Interviewer: The target is a t-SNARE coiled-coil homology domain-containing protein from Thalassomonas: MTNESSSSSGSDDPLSKIVAFTEQQQEKTQELIDATQKTMDAFKPFEQATEINTQVEELMASVQEQLEKSMTAINQQMENINQGTG

The starting minibinder is: SEERRRIIEAIKTLSDLLEKLAKLSPDREARRFFRRLRRDLLRAAESTDDPARLGRIAARYAERAYRFLRSR

A model of the two together, with the target as the first chain:
């Protein structure tokens, strides 16, 4: 049984897949930001808070840098698709 | 104790963070690493009821997650 084939338009093309992937990545990134803040708040009253929160902040900075590179590449991909056809 | 309960709750927030890192990771090795790290963190937290030891366990696992990302 194949429901995603010919009766559904837009959702199977490469541009729609890039948009869906981007939206999923943005949602996951927001969840990570929220979890980062929750983790830092939870450890705040403990002696190890400075060490743990430094590591968690550096984790977030690293993820944000990788995300920025990925979004730049995705935007270039989308621009190449648009210019290649028109 | 209340302190023990609070640091166990904090460790659970760290374990949730590791799962979200796994879900965001683009490659299979990274996803596997963060999920294994999460399991090991929770297991290590079960080995002691001492809040100071639990705090050091949390710090160790946060550092391991950071080192892994930095090595990439």
């Amino acid at each position: 049984m194949t429901n995603e084939s010919s009766s559904s338009s837009g959702s199977d093309d490469p541009l729609s897949k890039i948009v869906a992937f981007t939206e999923q990545q943005q949602e996951k990134t927001q969840e990570l930001i929220d979890a980062t803040q929750k983790t830092m708040d939870a450890f705040k009253p403990f002696e190890q808070a400075t060490e743990i929160n430094t590591q968690v902040e550096e984790l977030m900075a690293s993820v944000q840098e990788q995300l920025e590179k990925s979004m730049t590449a995705i935007n270039q991909q989308m621009e190449n698709i648009n210019q290649g056809t028109g | 104790s209340e302190e023990r309960r609070r640091i166990i709750e904090a460790i659970k927030t760290l374990s949730d963070l590791l799962e979200k890192l796994a879900k965001l990771s683009p490659d299979r090795e990274a996803r596997r690493f963060f999920r294994r790290l999460r399991r090991d963190l929770l297991r290590a937290a079960e080995s002691t009821d001492d809040p100071a030891r639990l705090g050091r366990i949390a710090a160790r696992y946060a550092e391991r997650a950071y080192r892994f990302l930095r090595s990439r």

Every structure and binding outcome here is predicted, not measured.

The first step makes Ile7Met and Thr13His in the binder's first helix. Ile7 touches target Phe46, and Thr13 target Lys38 and Thr39. Is this worth synthesizing for tighter binding?

Designer: Likely yes: predicted binding improves, and this becomes the template for further replacements. Met7 adds target Phe43 and His13 adds target Ala42. Longer side chains may cover more surface, though neither earns the credit alone.

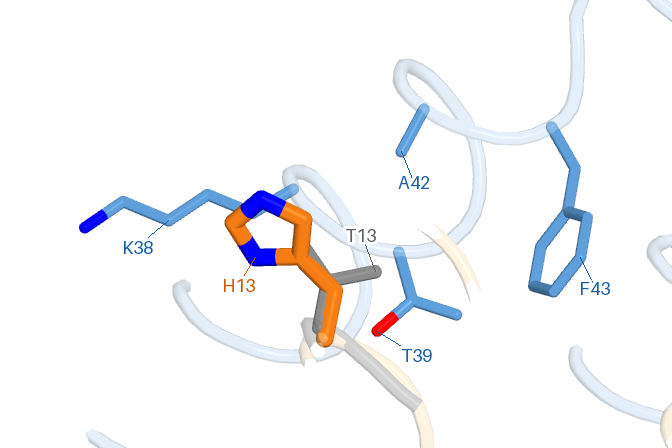
Thr13His, old side chain gray and new orange, with target Lys38, Thr39, Ala42 and Phe43 in blue. In every panel, a dashed line is a polar contact in that particular model; the discussion ignores those that don't recur across predictions.

Interviewer: In the binder's third helix, Ala59 touches target Glu51, and Tyr66 target Glu58, Leu59 and Ser62. With Ala59Tyr and Tyr66Lys, do we lose affinity?

Designer: Yes, predicted affinity falls sharply. The binder shifts, and neither new residue holds a steady contact. The contacts don't explain why.

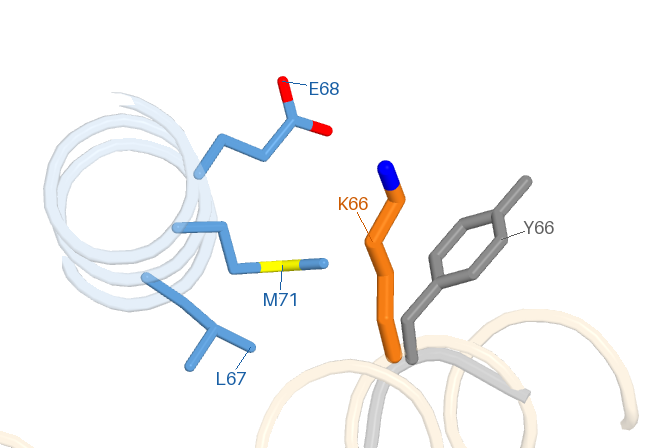
Tyr66Lys, with target Leu67, Glu68 and Met71.

Interviewer: Leu24Val and Ala59Tyr change residues touching target Lys28 and Glu51, respectively. True or false: this binds less tightly than the template.

Designer: True, far less in the prediction, with no reliable placement. Valine's shorter reach and weaker helix preference may contribute.

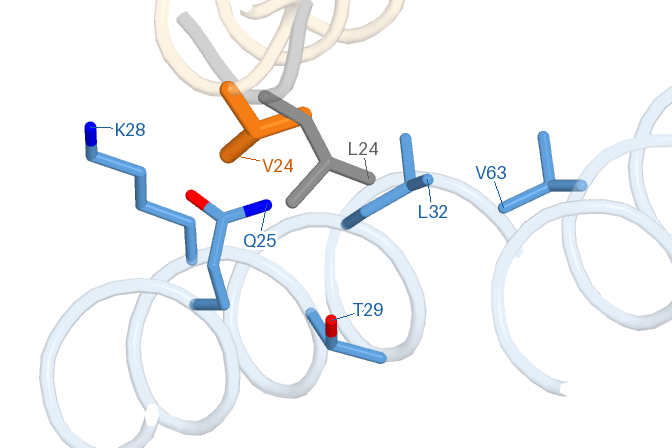
Leu24Val, with target Gln25, Lys28 and Leu32.

Interviewer: Binder Glu3 touches target Phe46, and Leu17 lies against target Leu32, Ala35, Thr36 and Thr39. Which way does binding move with Glu3Tyr and Leu17Val?

Designer: Steeply downward, as modelled, leaving the complex uncertain. Valine may underfill the space Leu17 occupies, but the replacements aren't separated.

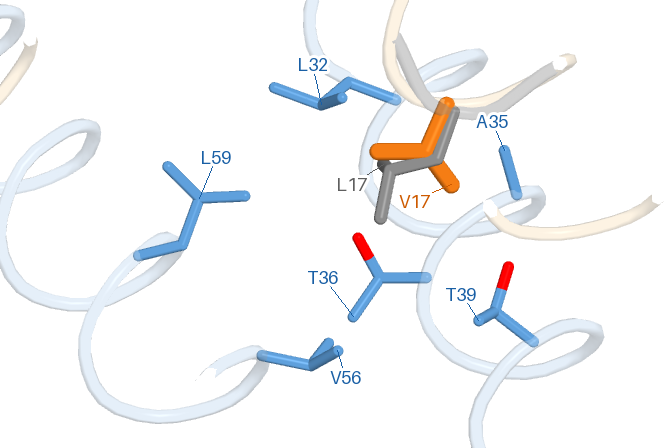
Leu17Val, with target Leu32, Ala35, Thr36 and Thr39.

Interviewer: Binder Ala10 meets target Ala42 and Phe43, Lys23 has a backbone hydrogen bond with target Lys28, and Leu69 meets target Leu59, Ser62 and Gln66. Do Ala10Val, Lys23Leu and Leu69Arg weaken the interaction?

Designer: Yes, the computed weakening is severe, and no dependable arrangement emerges. Valine could crowd a close fit, or arginine could bring charge against nonpolar surface.

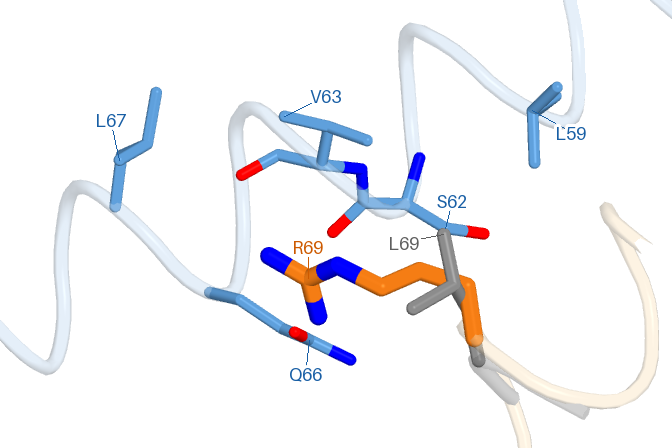
Leu69Arg, with target Leu59, Ser62 and Gln66.

Interviewer: Glu3Ser and Arg6Tyr alter two neighbours of target Phe46, while Lys23Phe alters the partner of target Lys28. Is this worth making?

Designer: No, it is expected to bind much worse, and its position is unresolved. Removing three charges might disturb the first helix's polar surface.

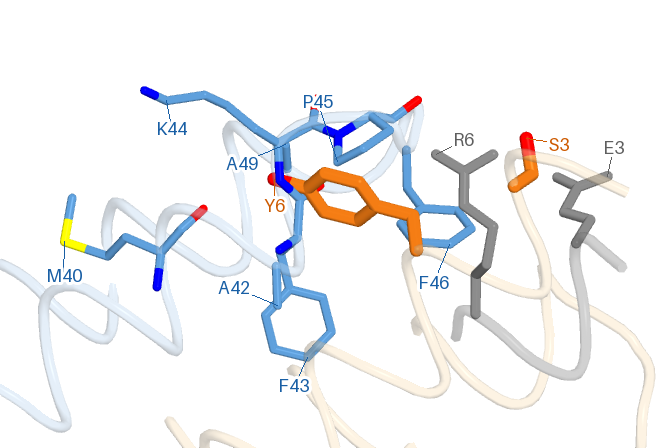
Arg6Tyr and Glu3Ser, with target Phe43, Pro45 and Phe46.

Interviewer: If we make Glu3Asp and Leu24Val, at the contacts with target Phe46 and Lys28, do we lose affinity?

Designer: Yes, modelled affinity drops heavily, without a convincing complex. Both side chains become shorter and less helix-friendly. Leu24Val is again a suspect, though never tested alone.

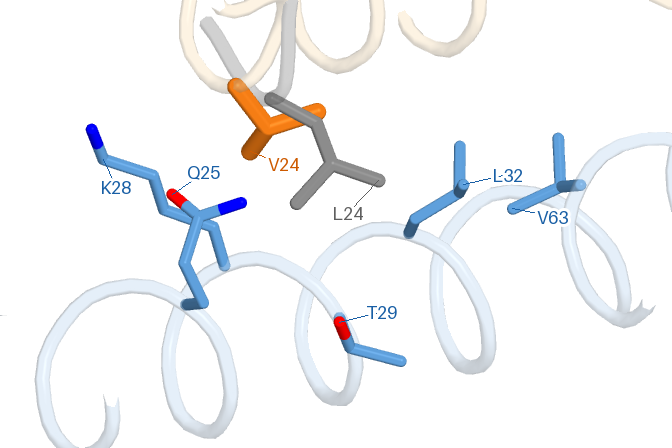
Leu24Val, with target Lys28, Thr29 and Val63.

Interviewer: Binder Arg6 touches target Phe46, Met7 target Phe43 and Phe46, and His13 target Lys38, Thr39 and Ala42. True or false: Arg6Glu, Met7Ile and His13Pro loosen binding.

Designer: True, greatly, by prediction. No trustworthy placement remains. Proline lacks the backbone hydrogen a helix needs, so it plausibly distorts this one.

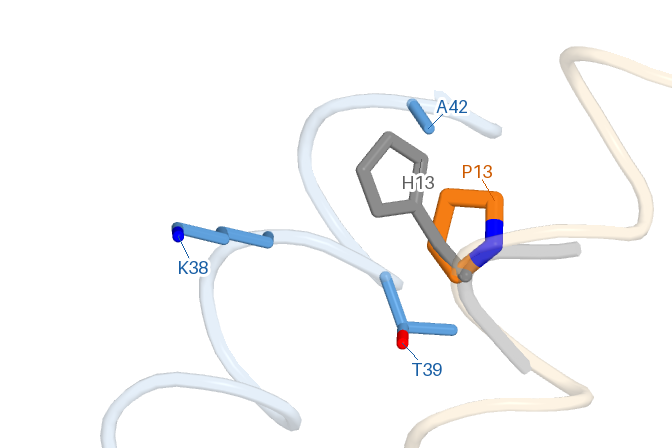
His13Pro, with target Lys38, Thr39 and Ala42.

Interviewer: Binder Ala59 touches target Glu51, Glu63 target Gln55, and Leu69 target Leu59, Ser62 and Gln66. Where do Ala59Tyr, Glu63Arg and Leu69Gln take binding?

Designer: Upward: predicted binding improves, and all three enter the template. Tyr59 adds target Ile52 and Gln55, while Arg63 keeps target Gln55. Gln69 adds target Val63 and hydrogen-bonds to target Gln66, where leucine had a backbone bond. Binder Leu24 also gains target Leu67. Broader packing may help, as may positive charge near an acidic stretch of target. Ala59Tyr appeared in two earlier losses, so its company seems to matter.

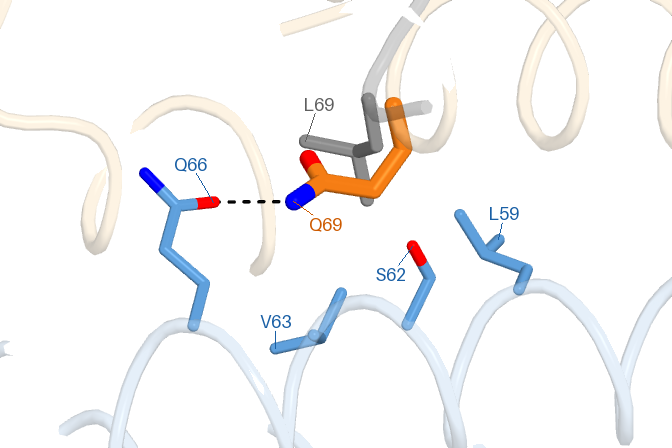
Leu69Gln, with target Leu59, Ser62, Val63 and Gln66.

Interviewer: Glu3Leu, Arg63His and Gln69His change partners of target Phe46, Gln55 and Gln66, respectively. Do they weaken the interaction?

Designer: Yes, drastically in the prediction, which leaves the docking unclear. Rigid histidine rings may fail to reproduce the reach of arginine and glutamine.

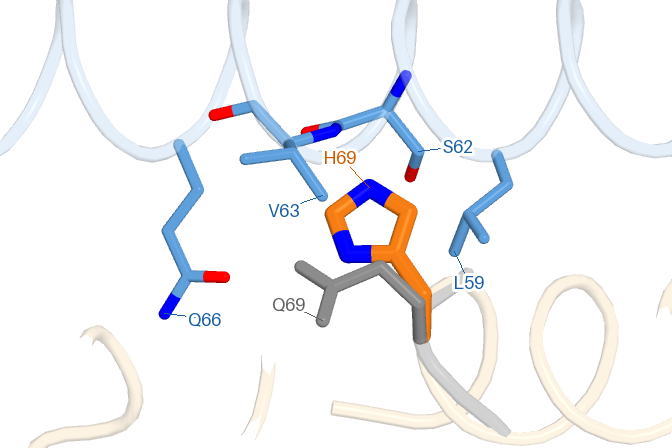
Gln69His, with target Leu59, Ser62, Val63 and Gln66.

Interviewer: Near the binder's end, Arg70 grazes target Ser62 and Arg72 target Gln66. True or false: Arg70His with Arg72Glu binds less tightly.

Designer: False; computed binding is roughly equal, and the template stays. Both remain peripheral, which probably explains the tolerance. Binder Gln69 loses its hydrogen bond to target Gln66, suggesting that bond is dispensable.

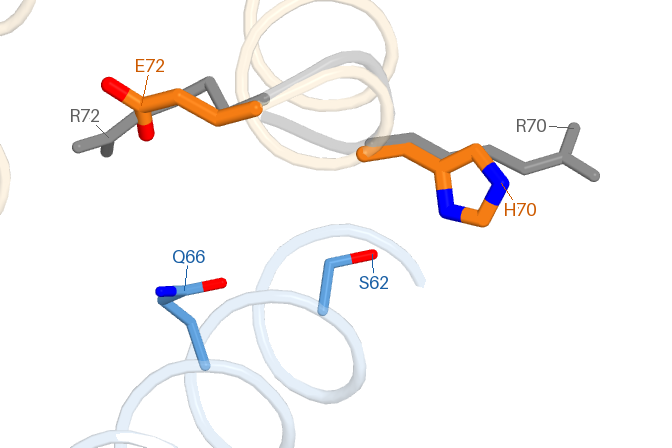
Arg70His and Arg72Glu, with target Ser62 and Gln66.

Interviewer: Binder Arg6 rests against target Phe46, and Tyr66 against target Glu58 and Leu59. Do Arg6Phe and Tyr66Phe cost affinity?

Designer: No, predicted affinity is kept, though neither is adopted. Both retain their partners, so the arginine's charge and the tyrosine's hydroxyl appear unnecessary.

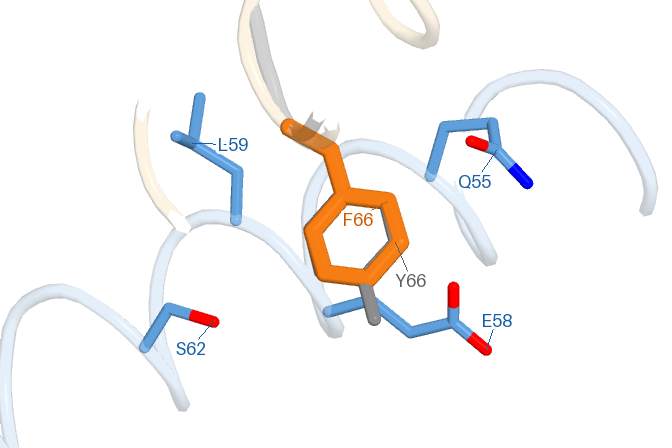
Tyr66Phe, with target Glu58 and Leu59.

Interviewer: Binder Ala52 skims target Gln48, while Tyr66 and Gln69 cover the target from Glu58 to Gln66. True or false: Ala52Lys, Tyr66Val and Gln69Leu reduce binding.

Designer: True, by a wide predicted margin. The binder sits differently, with Lys52 at target Ile81 and Asn82, Val66 at target Leu67 and Glu68, and Leu69 at target Gln64. Valine may be too short to preserve the original packing.

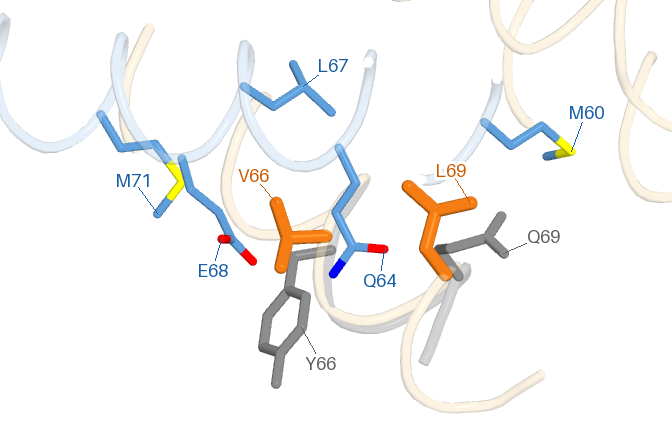
Gln69Leu and Tyr66Val, with target Gln64, Leu67 and Glu68.

Interviewer: Binder Asp16 only brushes target Ala35, and Ala65 sits against target Leu59. Which direction does binding take with Asp16Asn and Ala65Leu?

Designer: Far downward, as computed, with no settled placement. Leucine may be too bulky where alanine lets the helices approach closely.

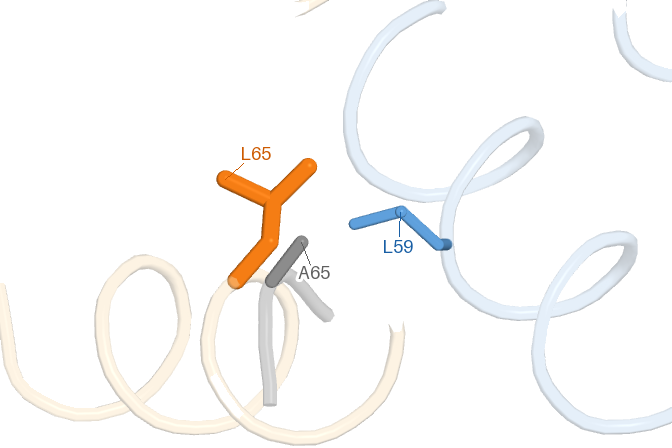
Ala65Leu, with target Leu59.

Interviewer: Binder His13 covers target Lys38, Thr39 and Ala42, and Lys23 bonds with target Lys28. Do His13Pro and Lys23Arg weaken the interaction?

Designer: Yes, the modelled loss is large and the geometry doubtful. Lysine to arginine is conservative, so a mid-helix proline is the likelier cause.

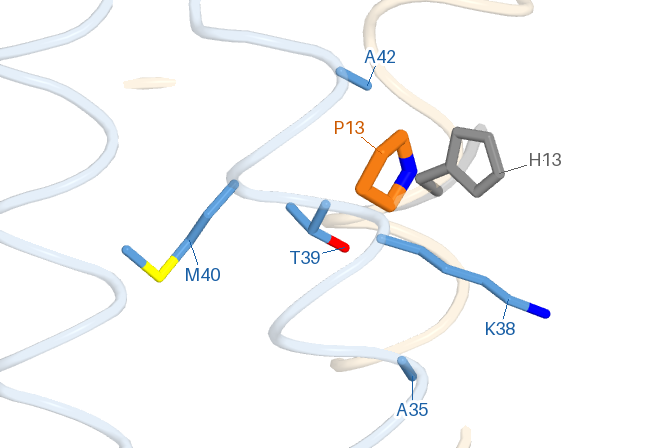
His13Pro, with target Ala35, Lys38, Thr39 and Ala42.

Interviewer: This step combines Ala52Asp, beside target Gln48, with Tyr66Lys and Gln69Leu, whose old side chains share target Leu59. Is it worth synthesizing for tighter binding?

Designer: Probably not; predicted binding looks unchanged, so the template stands. Lys66 keeps target Leu59, hydrogen-bonds to target Gln55 and forms a salt bridge with target Glu58, perhaps compensating for the lost ring. Leu69 packs much as glutamine does. Lysine can therefore fit at 66, despite the earlier loss.

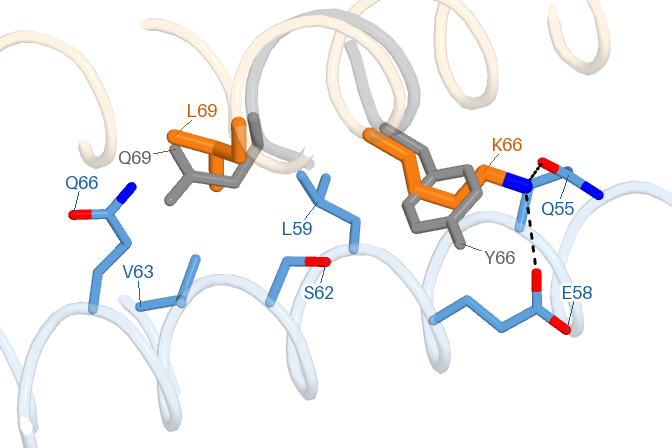
Gln69Leu and Tyr66Lys, with target Gln55, Glu58, Leu59 and Gln66.

Interviewer: Binder Leu14 contacts target Thr39 and Phe43, and Arg63 target Gln55. With Leu14Ala and Arg63His, do we lose affinity?

Designer: Yes, expected affinity plunges, and no clear complex forms. Alanine probably leaves a hydrophobic gap, although Arg63His also figured in an earlier loss.

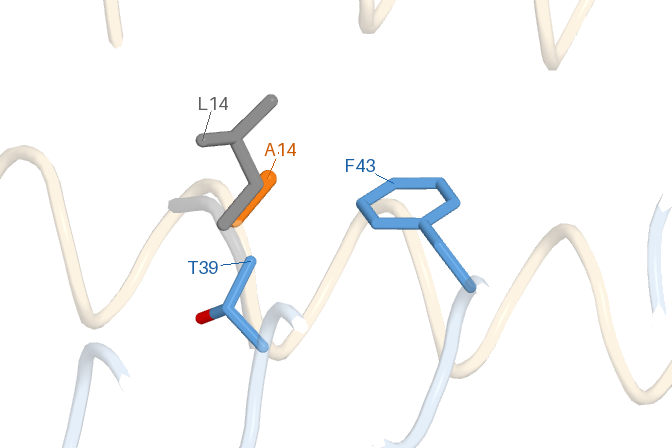
Leu14Ala, with target Thr39 and Phe43.

Interviewer: Binder Leu21 nestles among target Leu32, Leu59 and Val63, while Arg56 hardly reaches target Gln48. True or false: Leu21Asp with Arg56Leu binds less tightly.

Designer: True, much less by prediction, and it cannot be placed reliably. Burying aspartate's charge among nonpolar side chains is likely costly.

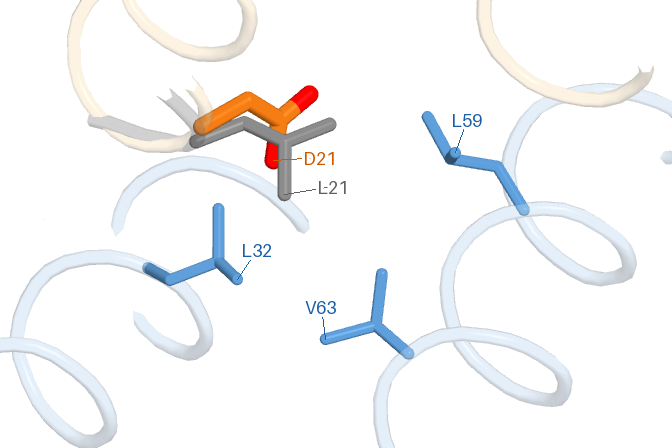
Leu21Asp, with target Leu32, Leu59 and Val63.

Interviewer: Binder Glu3 touches target Phe46, Leu14 target Thr39 and Phe43, and Leu24 target Lys28 and Leu67. Which way do Glu3Asp, Leu14His and Leu24Glu move binding?

Designer: Strongly downward in the prediction, with no credible docking. Swapping two interface leucines for polar residues probably erodes hydrophobic packing.

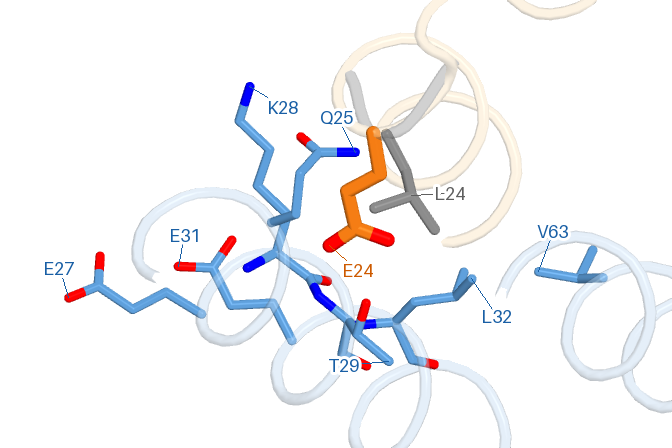
Leu24Glu, with target Lys28, Glu31 and Leu32.

Interviewer: Which design is best overall?

Designer: The one carrying Ile7Met, Thr13His, Ala59Tyr, Glu63Arg and Leu69Gln, predicted to bind far better than the start: SEERRRMIEAIKHLSDLLEKLAKLSPDREARRFFRRLRRDLLRAAESTDDPARLGRIAYRYARRAYRFQRSR

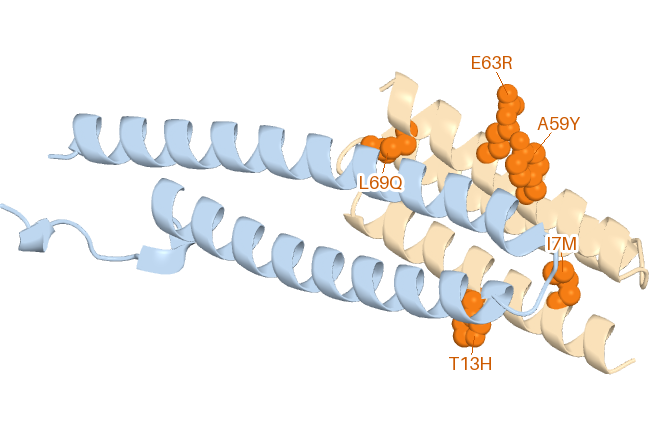
The final complex, target pale blue and binder pale orange, with changed side chains as orange spheres.

Interviewer: What does this target want from a binder?

Designer: The predictions favor a hydrophobic stripe along the binder's first helix: Met7 against target Phe43 and Phe46, then leucines at 14, 17, 21 and 24, with His13 alongside. On the third helix, they favor Tyr59 and Arg63 near target Gln55, an aromatic ring or lysine at 66 over target Glu58 and Leu59, and glutamine or leucine at 69. Binder positions 10 and 65 seem best left small, while 70 and 72 tolerate change.

They disfavor proline within the first helix, shortened or polar substitutes for its interface leucines, and possibly histidine at 63. Every step changes several residues together, so each single-position preference remains an inference.